# Substitutions in a minibinder against a mycobacterial WYL domain-containing protein

## The starting interface

The starting design is a 69-residue minibinder that lays two helices against a WYL domain-containing protein from Mycobacterium. All structures and binding effects described here are inferred by computation, and none has been measured.

Target sequence: MRDAARQSRALAIDYYAASRDALSTRVVDPIRVVVIGNHSYLEAWCRESEGVRLFRFDRIVDATVLDEPSAPPEPALQAPTDTSLFNADPSLPAATLRVAPSAAWMFEYYPMRVVQELPDGYCEAAMTYASEEWMTRLLLGLGDDVQVLAPESLVARVRDAAAAALAVYQNSPV

Starting binder sequence: QERRERLMERYLRFFERPLERFLRRMQRGIEEARNGDDDGLARIFREIKHFLFFLSNFLYMFYYIFLRQ

Backbone model:
């Protein structure tokens, strides 16, 4: 039992974000290796941002194995692919989201899966949803911390809701 | 009816882990603040903000899944 629970170690990595031209140090708990396109990524729990992130291997400038076991929180281990509330229904749509660093806390609460890293510490994520109305309310409440990229029907719904709210303040004659 | 009961169980389970995490982080933040860590109170308020936002939308999820049908 004890040895199986300690199969990997935490890492301190120096990660280069090309879009920011900046190096940052992060303590991460490795989960798995993921291949997207022609690049390999380390899927890991980032202790500083307290969420699952994808780190592109060729941007890891330095890595130090720590004297601590890799200990991703149980939700991060159970939810990386298919443990969400809605994943049992294949007919449900999934939103593609652009998530700001300031919204990284959401990965701990919502069934969001990191798809790829984006410039400036942003990431692309996927999230299954059952109700466009609920999802629209969520996205509007997040302001510019999260942007829906797909599907277009959801993008339009969020845009139209924001426009309707703005229109209330424009003194339109009725 | 049995499908609705399984969905209700999954809905409630969806809340359990965030609640456990929130309570653990509150305890940690209180301990850090008692030990003179200037950042302890800031962490407490940040966690409350995130949890309340989650809780509000979790309650709306119940409404949209179970009541508006």
């Amino acid at each position: 039992m004890r040895d199986a629970a300690r199969q990997s170690r935490a890492l301190a990595i120096d990660y280069y974000a090309a879009s920011r031209d900046a190096l940052s140090t992060r303590v991460v708990d490795p989960i798995r290796v993921v291949v997207i396109g022609n690049h390999s990524y380390l899927e890991a729990w980032c202790r500083e941002s307290e969420g699952v992130r994808l780190f592109r291997f060729d941007r890891i400038v330095d890595a130090t194995v720590l004297d601590e076991p890799s200990a991703p929180p149980e939700p991060a281990l159970q939810a990386p692919t298919d443990t969400s509330l809605f994943n049992a229904d294949p007919s449900l749509p999934a939103a593609t989201l652009r998530v700001a660093p300031s919204a990284a806390w959401m990965f701990e609460y919502y069934p969001m899966r990191v798809v790829q890293e984006l410039p400036d510490g942003y990431c692309e994520a996927a999230m299954t949803y059952a109700s466009e109305e609920w999802m629209t309310r969520l996205l509007l409440g997040l302001g510019d911390d999260v942007q829906v990229l797909a599907p277009e029907s959801l993008v339009a719904r969020v845009r139209d809701a924001a426009a309707a709210a703005l229109a209330v303040y424009q003194n339109s004659p009725v | 009816q049995e499908r609705r009961e399984r969905l209700m169980e999954r809905y409630l389970r969806f809340f359990e882990r965030p609640l456990e995490r929130f309570l653990r982080r509150m305890q940690r933040g209180i301990e850090e603040a008692r030990n003179g860590d200037d950042d302890g109170l800031a962490r407490i308020f940040r966690e409350i903000k995130h949890f309340l936002f989650f809780l509000s939308n979790f309650l709306y999820m119940f409404y949209y899944i179970f009541l508006r049908q």

Binder helix 2 covers a largely hydrophobic surface. Its F53 rests against target W105, L138, G141 and L142, with binder H50 also on W105, while F51 meets target Y109 and F54 meets target Y109 and Y110. Further along, binder N57, M61 and Y64 gather around target W134, Y60 lies against target R137, and I65 touches target F86. In the following loop, binder R68 forms a salt bridge with target E133.

Binder helix 1 runs from R10, beside target L85, through F14 and P18, on the target's Y109 to P111 stretch, to R21 and R25, which engage target E108. Each mutant is built from and compared with the parent, meaning the best design up to that point.

## The surface around target W134 and Y110

With M61→L installed, the design is predicted to be an inferior binder, and the starting design remains the parent. This helix 2 methionine lies against target L85 and W134. Leucine keeps both partners, although the binder shifts on the target. A shorter, branched side chain may fit this arrangement less comfortably, but the contacts alone do not explain the loss.

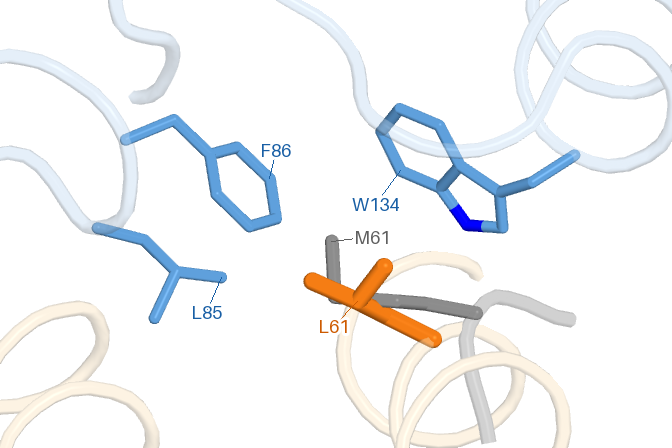
Binder M61→L beside target L85, F86 and W134, with the old side chain in gray, the new one in orange and target residues in blue. Dashes in these pictures mark polar contacts in a single prediction; the text follows the consensus of the predictions, so the two can differ.

N57→V is expected to make the binder far looser than the parent and is not kept. In helix 2, N57 makes a backbone hydrogen bond to target W134 and rests against target L138. The valine mutant cannot be placed reliably on the target, so its contacts are unknown. Valine branches at the β-carbon, close to the main chain, and may crowd a spot where the helix approaches the target closely.

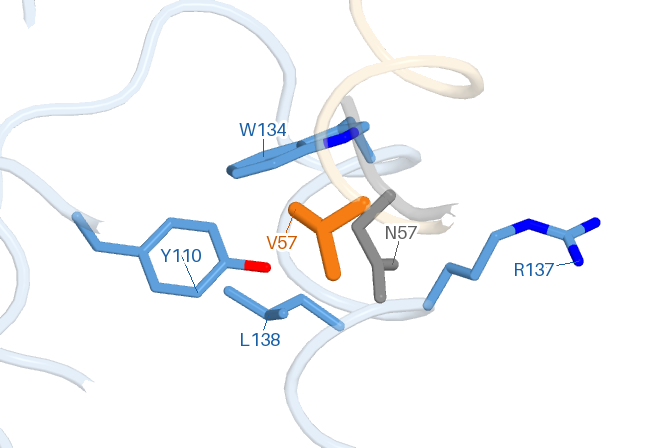
Binder N57→V, laid onto the parent's pose, with target Y110, W134, R137 and L138.

The mutant carrying F14→L underperforms the parent in modelled binding, so phenylalanine stays. From helix 1, the F14 ring contacts target Y110 and P111, whereas leucine meets target F86 in a displaced pose. Aromatic rings pair well with both tyrosine and proline, and the smaller aliphatic side chain probably cannot offer the same flat surface.

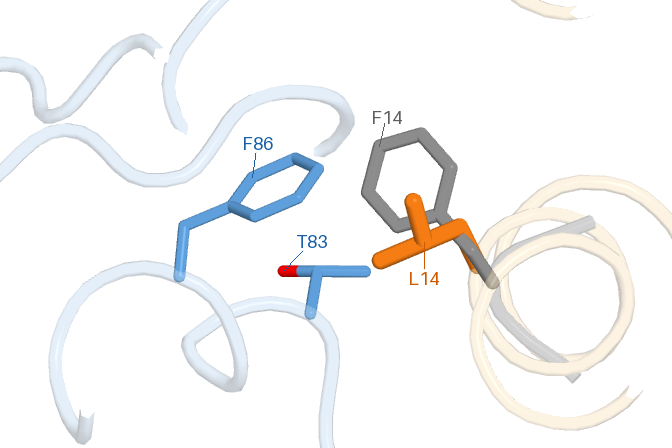
Binder F14→L near target T83 and F86, with the parent laid onto the mutant's pose.

With N57→I in place, the design is computed to be a far inferior binder and is discarded. As with valine, no dependable bound arrangement emerges to compare with asparagine's contacts to target W134 and L138. Isoleucine is also β-branched and nonpolar, so the two results suggest that this shape, the loss of polarity, or both are poorly tolerated here.

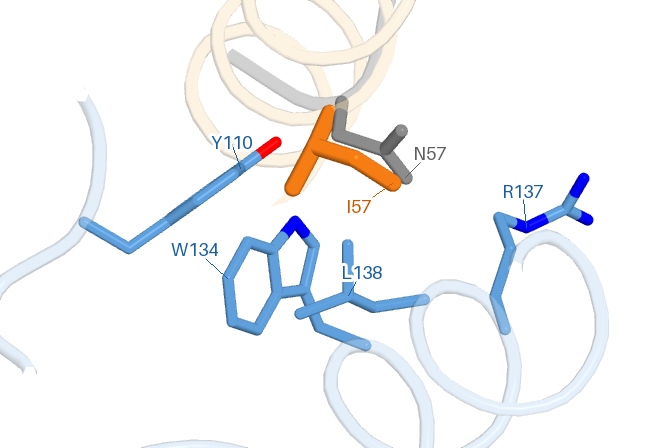
Binder N57→I, laid onto the parent's pose, with target Y110, W134, R137 and L138.

Y60→D is predicted to make the binder tighter than the parent. The helix 2 tyrosine simply leans on target R137, while aspartate forms a salt bridge with it. Binder Y64, a turn further along, also gains contact with that arginine. A complementary charge appears to serve R137 better than a ring at this position, and the smaller side chain may leave room for Y64. This mutant becomes the parent, and D60 is carried forward.

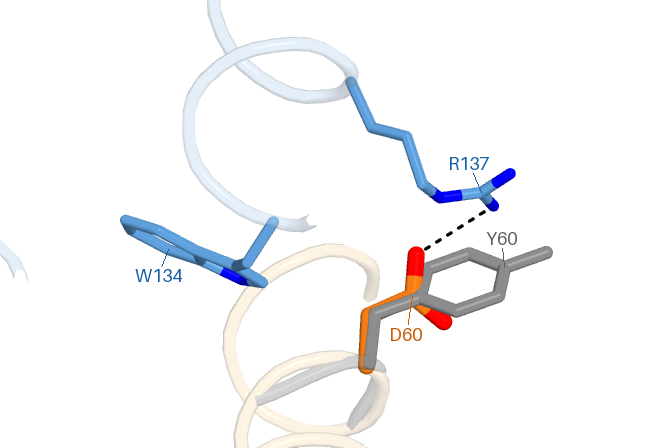
Binder Y60→D with target W134 and R137.

## The flanks at target L85, E133 and E108

The mutant carrying R10→Y falls far short of the parent in predicted binding and is set aside. In the current parent, R10 of helix 1 lies along target S84 and L85 and donates a hydrogen bond to the S84 backbone. Tyrosine keeps L85 and reaches target L92, but gives up S84. As the binder moves, its F14 gains target W134, while M61 loses target L85 and Y64 loses W134. The arginine may therefore help to hold both helices in register.

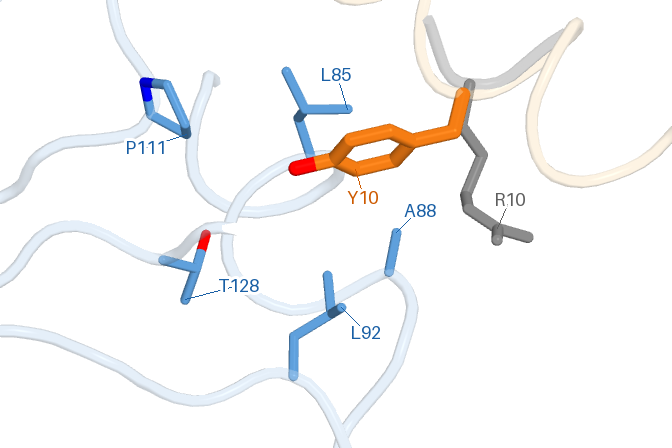
Binder R10→Y near target L85, A88, L92, P111 and T128, with the parent laid onto the mutant's pose.

With Y64→W installed, the design is expected to be an inferior binder, and tyrosine is retained. Near the end of helix 2, either ring touches target E133, W134 and R137. With tryptophan, however, the pose changes, binder M61 leaves target L85, and the salt bridge from binder R68 to target E133 is lost. The larger indole seems to fit only at the expense of neighboring interactions.

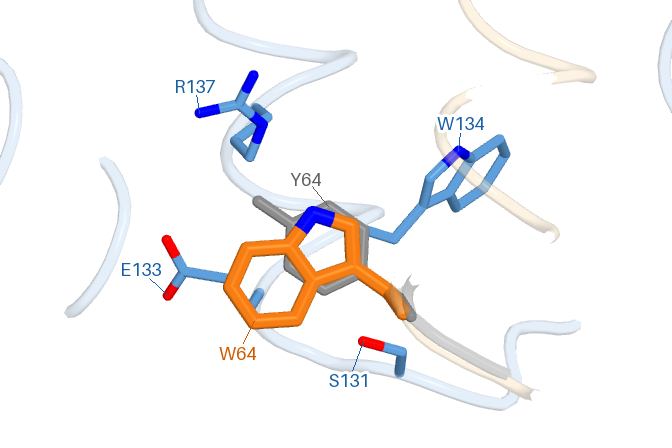
Binder Y64→W near target S131, E133, W134 and R137, with the parent laid onto the mutant's pose.

R10→F is computed to make the binder far looser than the parent and is not adopted. Phenylalanine touches target L85 but loses arginine's contact and hydrogen bond with target S84. The binder moves, and although its Y64 gains a hydrogen bond to target R137, M61 again parts from L85 and Y64 from target W134. The agreement with the tyrosine mutant suggests that a ring on L85 cannot replace the polar attachment to S84.

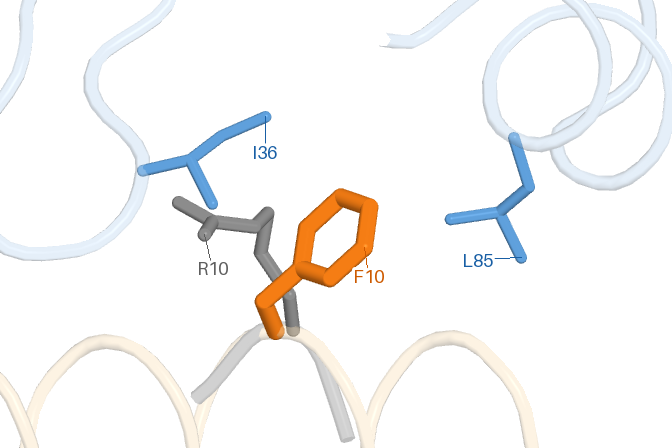
Binder R10→F near target I36 and L85, with the parent laid onto the mutant's pose.

The mutant carrying R21→K trails the parent in modelled binding, so arginine stays. On helix 1, R21 lies against target E108 and hydrogen-bonds to its backbone. Lysine preserves both interactions and adds a salt bridge to the same glutamate. These contacts do not account for the decline, and they show that an extra charge pair need not improve a prediction.

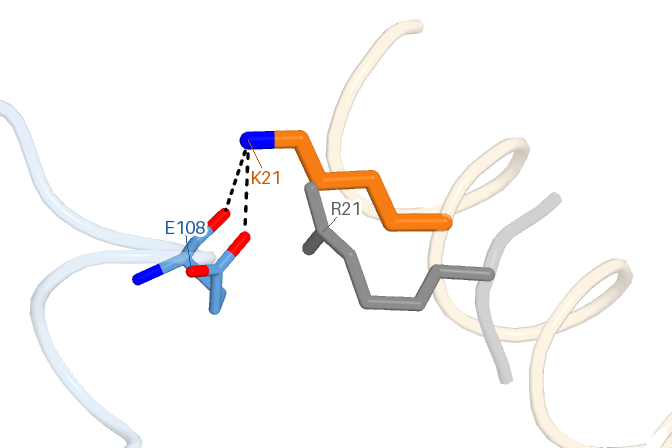
Binder R21→K with target E108.

With R10→P in place, the design is predicted to be a far inferior binder and is dropped. Whereas arginine engages target S84 and L85, the proline mutant has no trustworthy placement on the target. Proline cannot donate the hydrogen bond that the aromatic replacements also lose, and it probably distorts helix 1 as well.

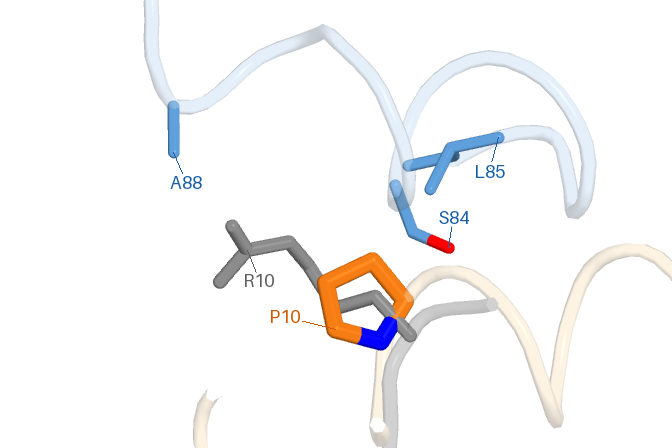
Binder R10→P, laid onto the parent's pose, with target S84, L85 and A88.

## Target W134 and the segment from A76 to F86

M61→L, now made alongside D60, is expected to make the binder tighter than the parent. Methionine touches target L85 and W134, while leucine keeps only W134 and the binder settles differently. Binder I65 takes up L85, F14 gains target F86, and R17 reaches target A79. In exchange, F14 leaves target P111 and F51 leaves target Y109.

The benefit plausibly comes from this repositioning, in which helix 1 lies along the target loop from A79 to T83. The same substitution is unfavorable in the starting design, which differs only at position 60, so its predicted effect depends on that neighbor. The mutant with both D60 and L61 becomes the parent.

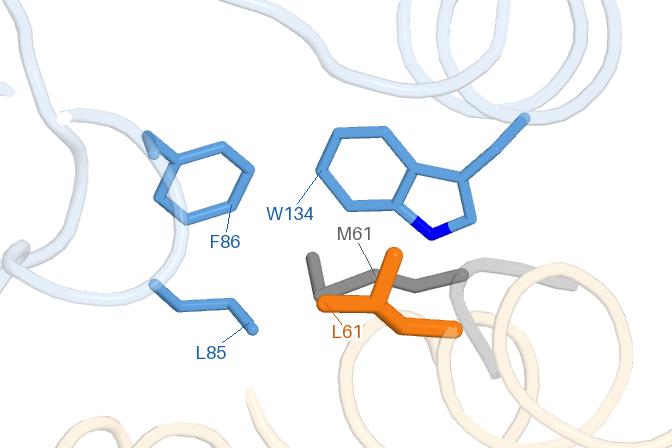
Binder M61→L with target L85, F86 and W134.

The mutant carrying R24→T greatly underperforms the parent in computed binding and is not kept. R24 of helix 1 only grazes target A76, and threonine makes no lasting contact with the target. The pose shifts and binder Y64 gains a hydrogen bond to target R137, but the contacts offer no clear reason for so large a loss.

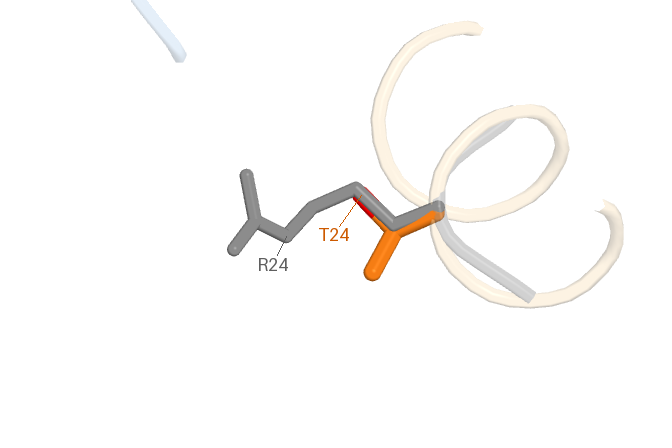
Binder R24→T, with the parent laid onto the mutant's pose and no target residue close enough to draw.

With Y64→E installed, the design is predicted to be a far inferior binder, leaving the parent unchanged. Tyrosine spans target E133, W134 and R137. Glutamate forms a salt bridge with R137 and a hydrogen bond to target S131, but abandons W134 and brings its negative charge close to E133. In the altered pose, binder R13 loses target D82 and F14 trades target T81 for P111, while binder E47 and F51 engage target Y109. Lost ring packing and charge repulsion probably outweigh the gains.

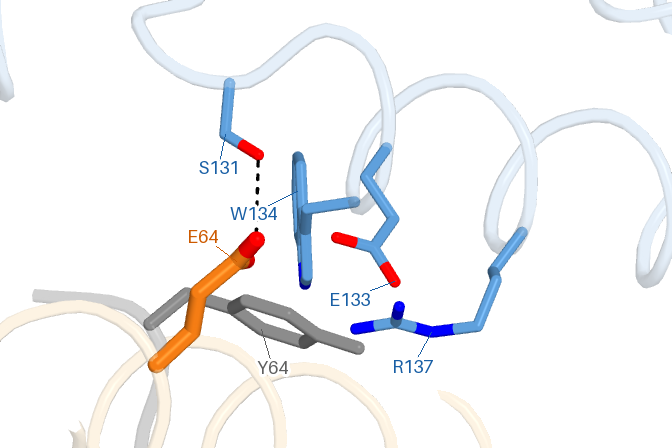
Binder Y64→E near target S131, E133, W134 and R137, with the parent laid onto the mutant's pose.

Y64→K is modelled to make the binder far looser than the parent and is rejected. Lysine mirrors glutamate, pairing with target E133 while approaching the like charge of target R137. The binder shifts, its R10 and R13 lose target L85 and D82 respectively, and its E47 comes near the similarly charged target E108, although F51 regains target Y109. With opposite target charges flanking this position, a neutral ring appears to suit it better than either charge.

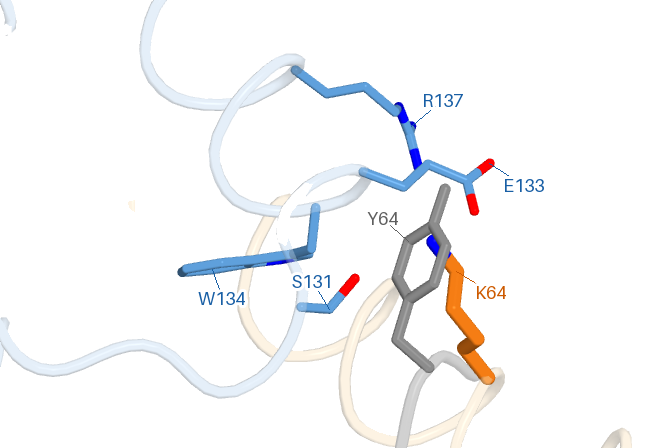
Binder Y64→K with target S131, E133, W134 and R137.

The mutant carrying R24→K lags far behind the parent in predicted binding, so R24 stays. Lysine keeps the positive charge but not the glancing contact with target A76. As the binder moves, its R13 separates from target D82, F14 exchanges target T81 for P111, and E47 and F51 meet target Y109. Together with the threonine result, this suggests that arginine supports the parent's pose indirectly, in a way that neither charge alone nor its own contact explains.

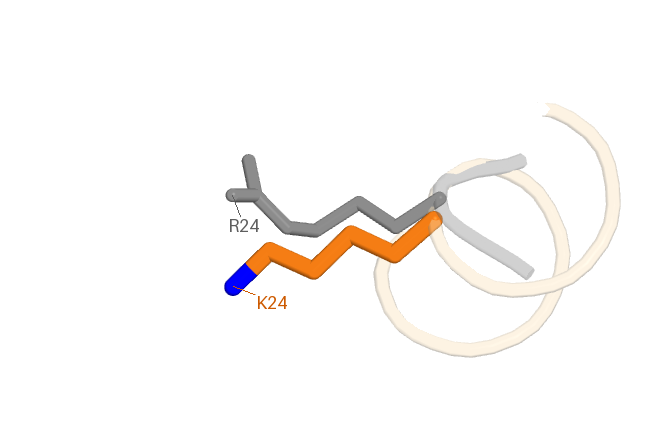
Binder R24→K, with the parent laid onto the mutant's pose and no target residue close enough to draw.

With Y64→S in place, the design is expected to be a far inferior binder and is not carried forward. Serine gives up tyrosine's contacts with target E133, W134 and R137 and finds no stable partner. Binder E47 and F51 again engage target Y109 in a shifted pose, while R13 no longer rests on target D82 and R17 leaves target A79 and T81. Because serine is uncharged, removing the ring's packing seems sufficient for a large loss even without repulsion.

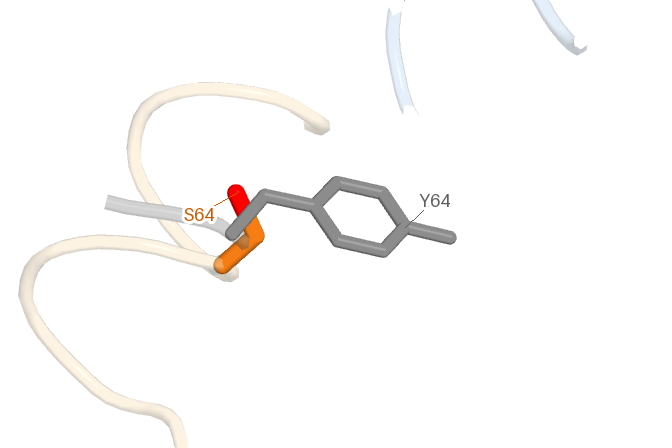
Binder Y64→S, with the parent laid onto the mutant's pose and no target residue close enough to draw.

R13→E is computed to make the binder far looser than the parent, and arginine is retained. From helix 1, R13 lies against target D82, forms a salt bridge with it and hydrogen-bonds to target S84. Glutamate merely brushes target T83. The pose changes, with binder F14 losing target T81 and R17 losing target A79 and T81. New contacts from binder E47 and F51 to target Y109, and a hydrogen bond from Y64 to target R137, do not compensate. Reversing the charge opposite D82 probably pushes helix 1 away from the loop.

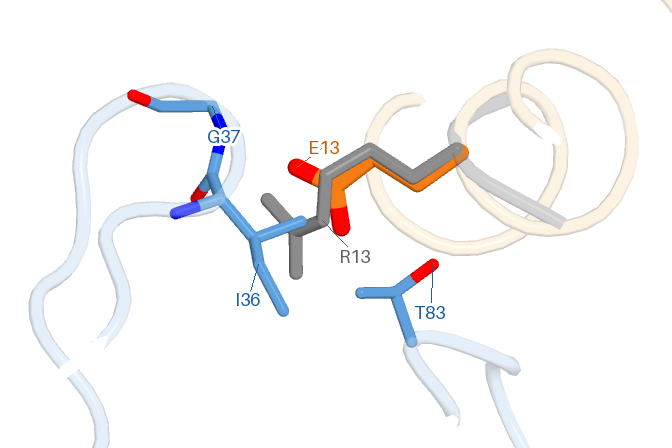
Binder R13→E near target I36, G37 and T83, with the parent laid onto the mutant's pose.

## The complete interface

The best design overall carries Y60→D and M61→L. It is predicted to bind far better than the starting design, and its interface is modelled with confidence.

Final binder sequence: QERRERLMERYLRFFERPLERFLRRMQRGIEEARNGDDDGLARIFREIKHFLFFLSNFLDLFYYIFLRQ

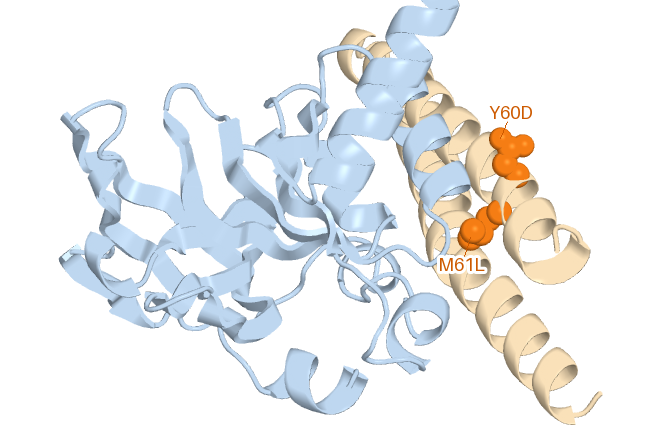
The whole final complex, with the target in pale blue, the binder in pale orange and the side chains from Y60→D and M61→L as orange spheres.

On helix 2, the predictions favor hydrophobic packing bordered by matched charges. Binder H50, F53 and F54 cover the target surface formed by W105, Y109, Y110, L138, G141 and L142, although no mutant tests them. Target W134 is best served by asparagine at binder position 57, leucine at 61 once D60 is present, and tyrosine at 64. Aspartate at 60 pairs with target R137, and the untested R68 pairs with target E133.

On helix 1, the predictions favor arginine at 10 for target S84 and L85, at 13 for target D82, and at 21 for target T81 and E108. Phenylalanine is preferred to leucine at 14, where it finally touches target T81, F86 and Y110. Arginine is also preferred at 24, despite its slight contact.

The changes to avoid are β-branched hydrophobic residues at 57, aromatic rings or proline at 10, a negative charge at 13, lysine at 21, lysine or threonine at 24, and a charged, small or bulkier side chain at 64. More generally, poses that gain contact with target Y109 while loosening the hold of helix 1 on the target's A79 to T83 loop are predicted to bind much more weakly.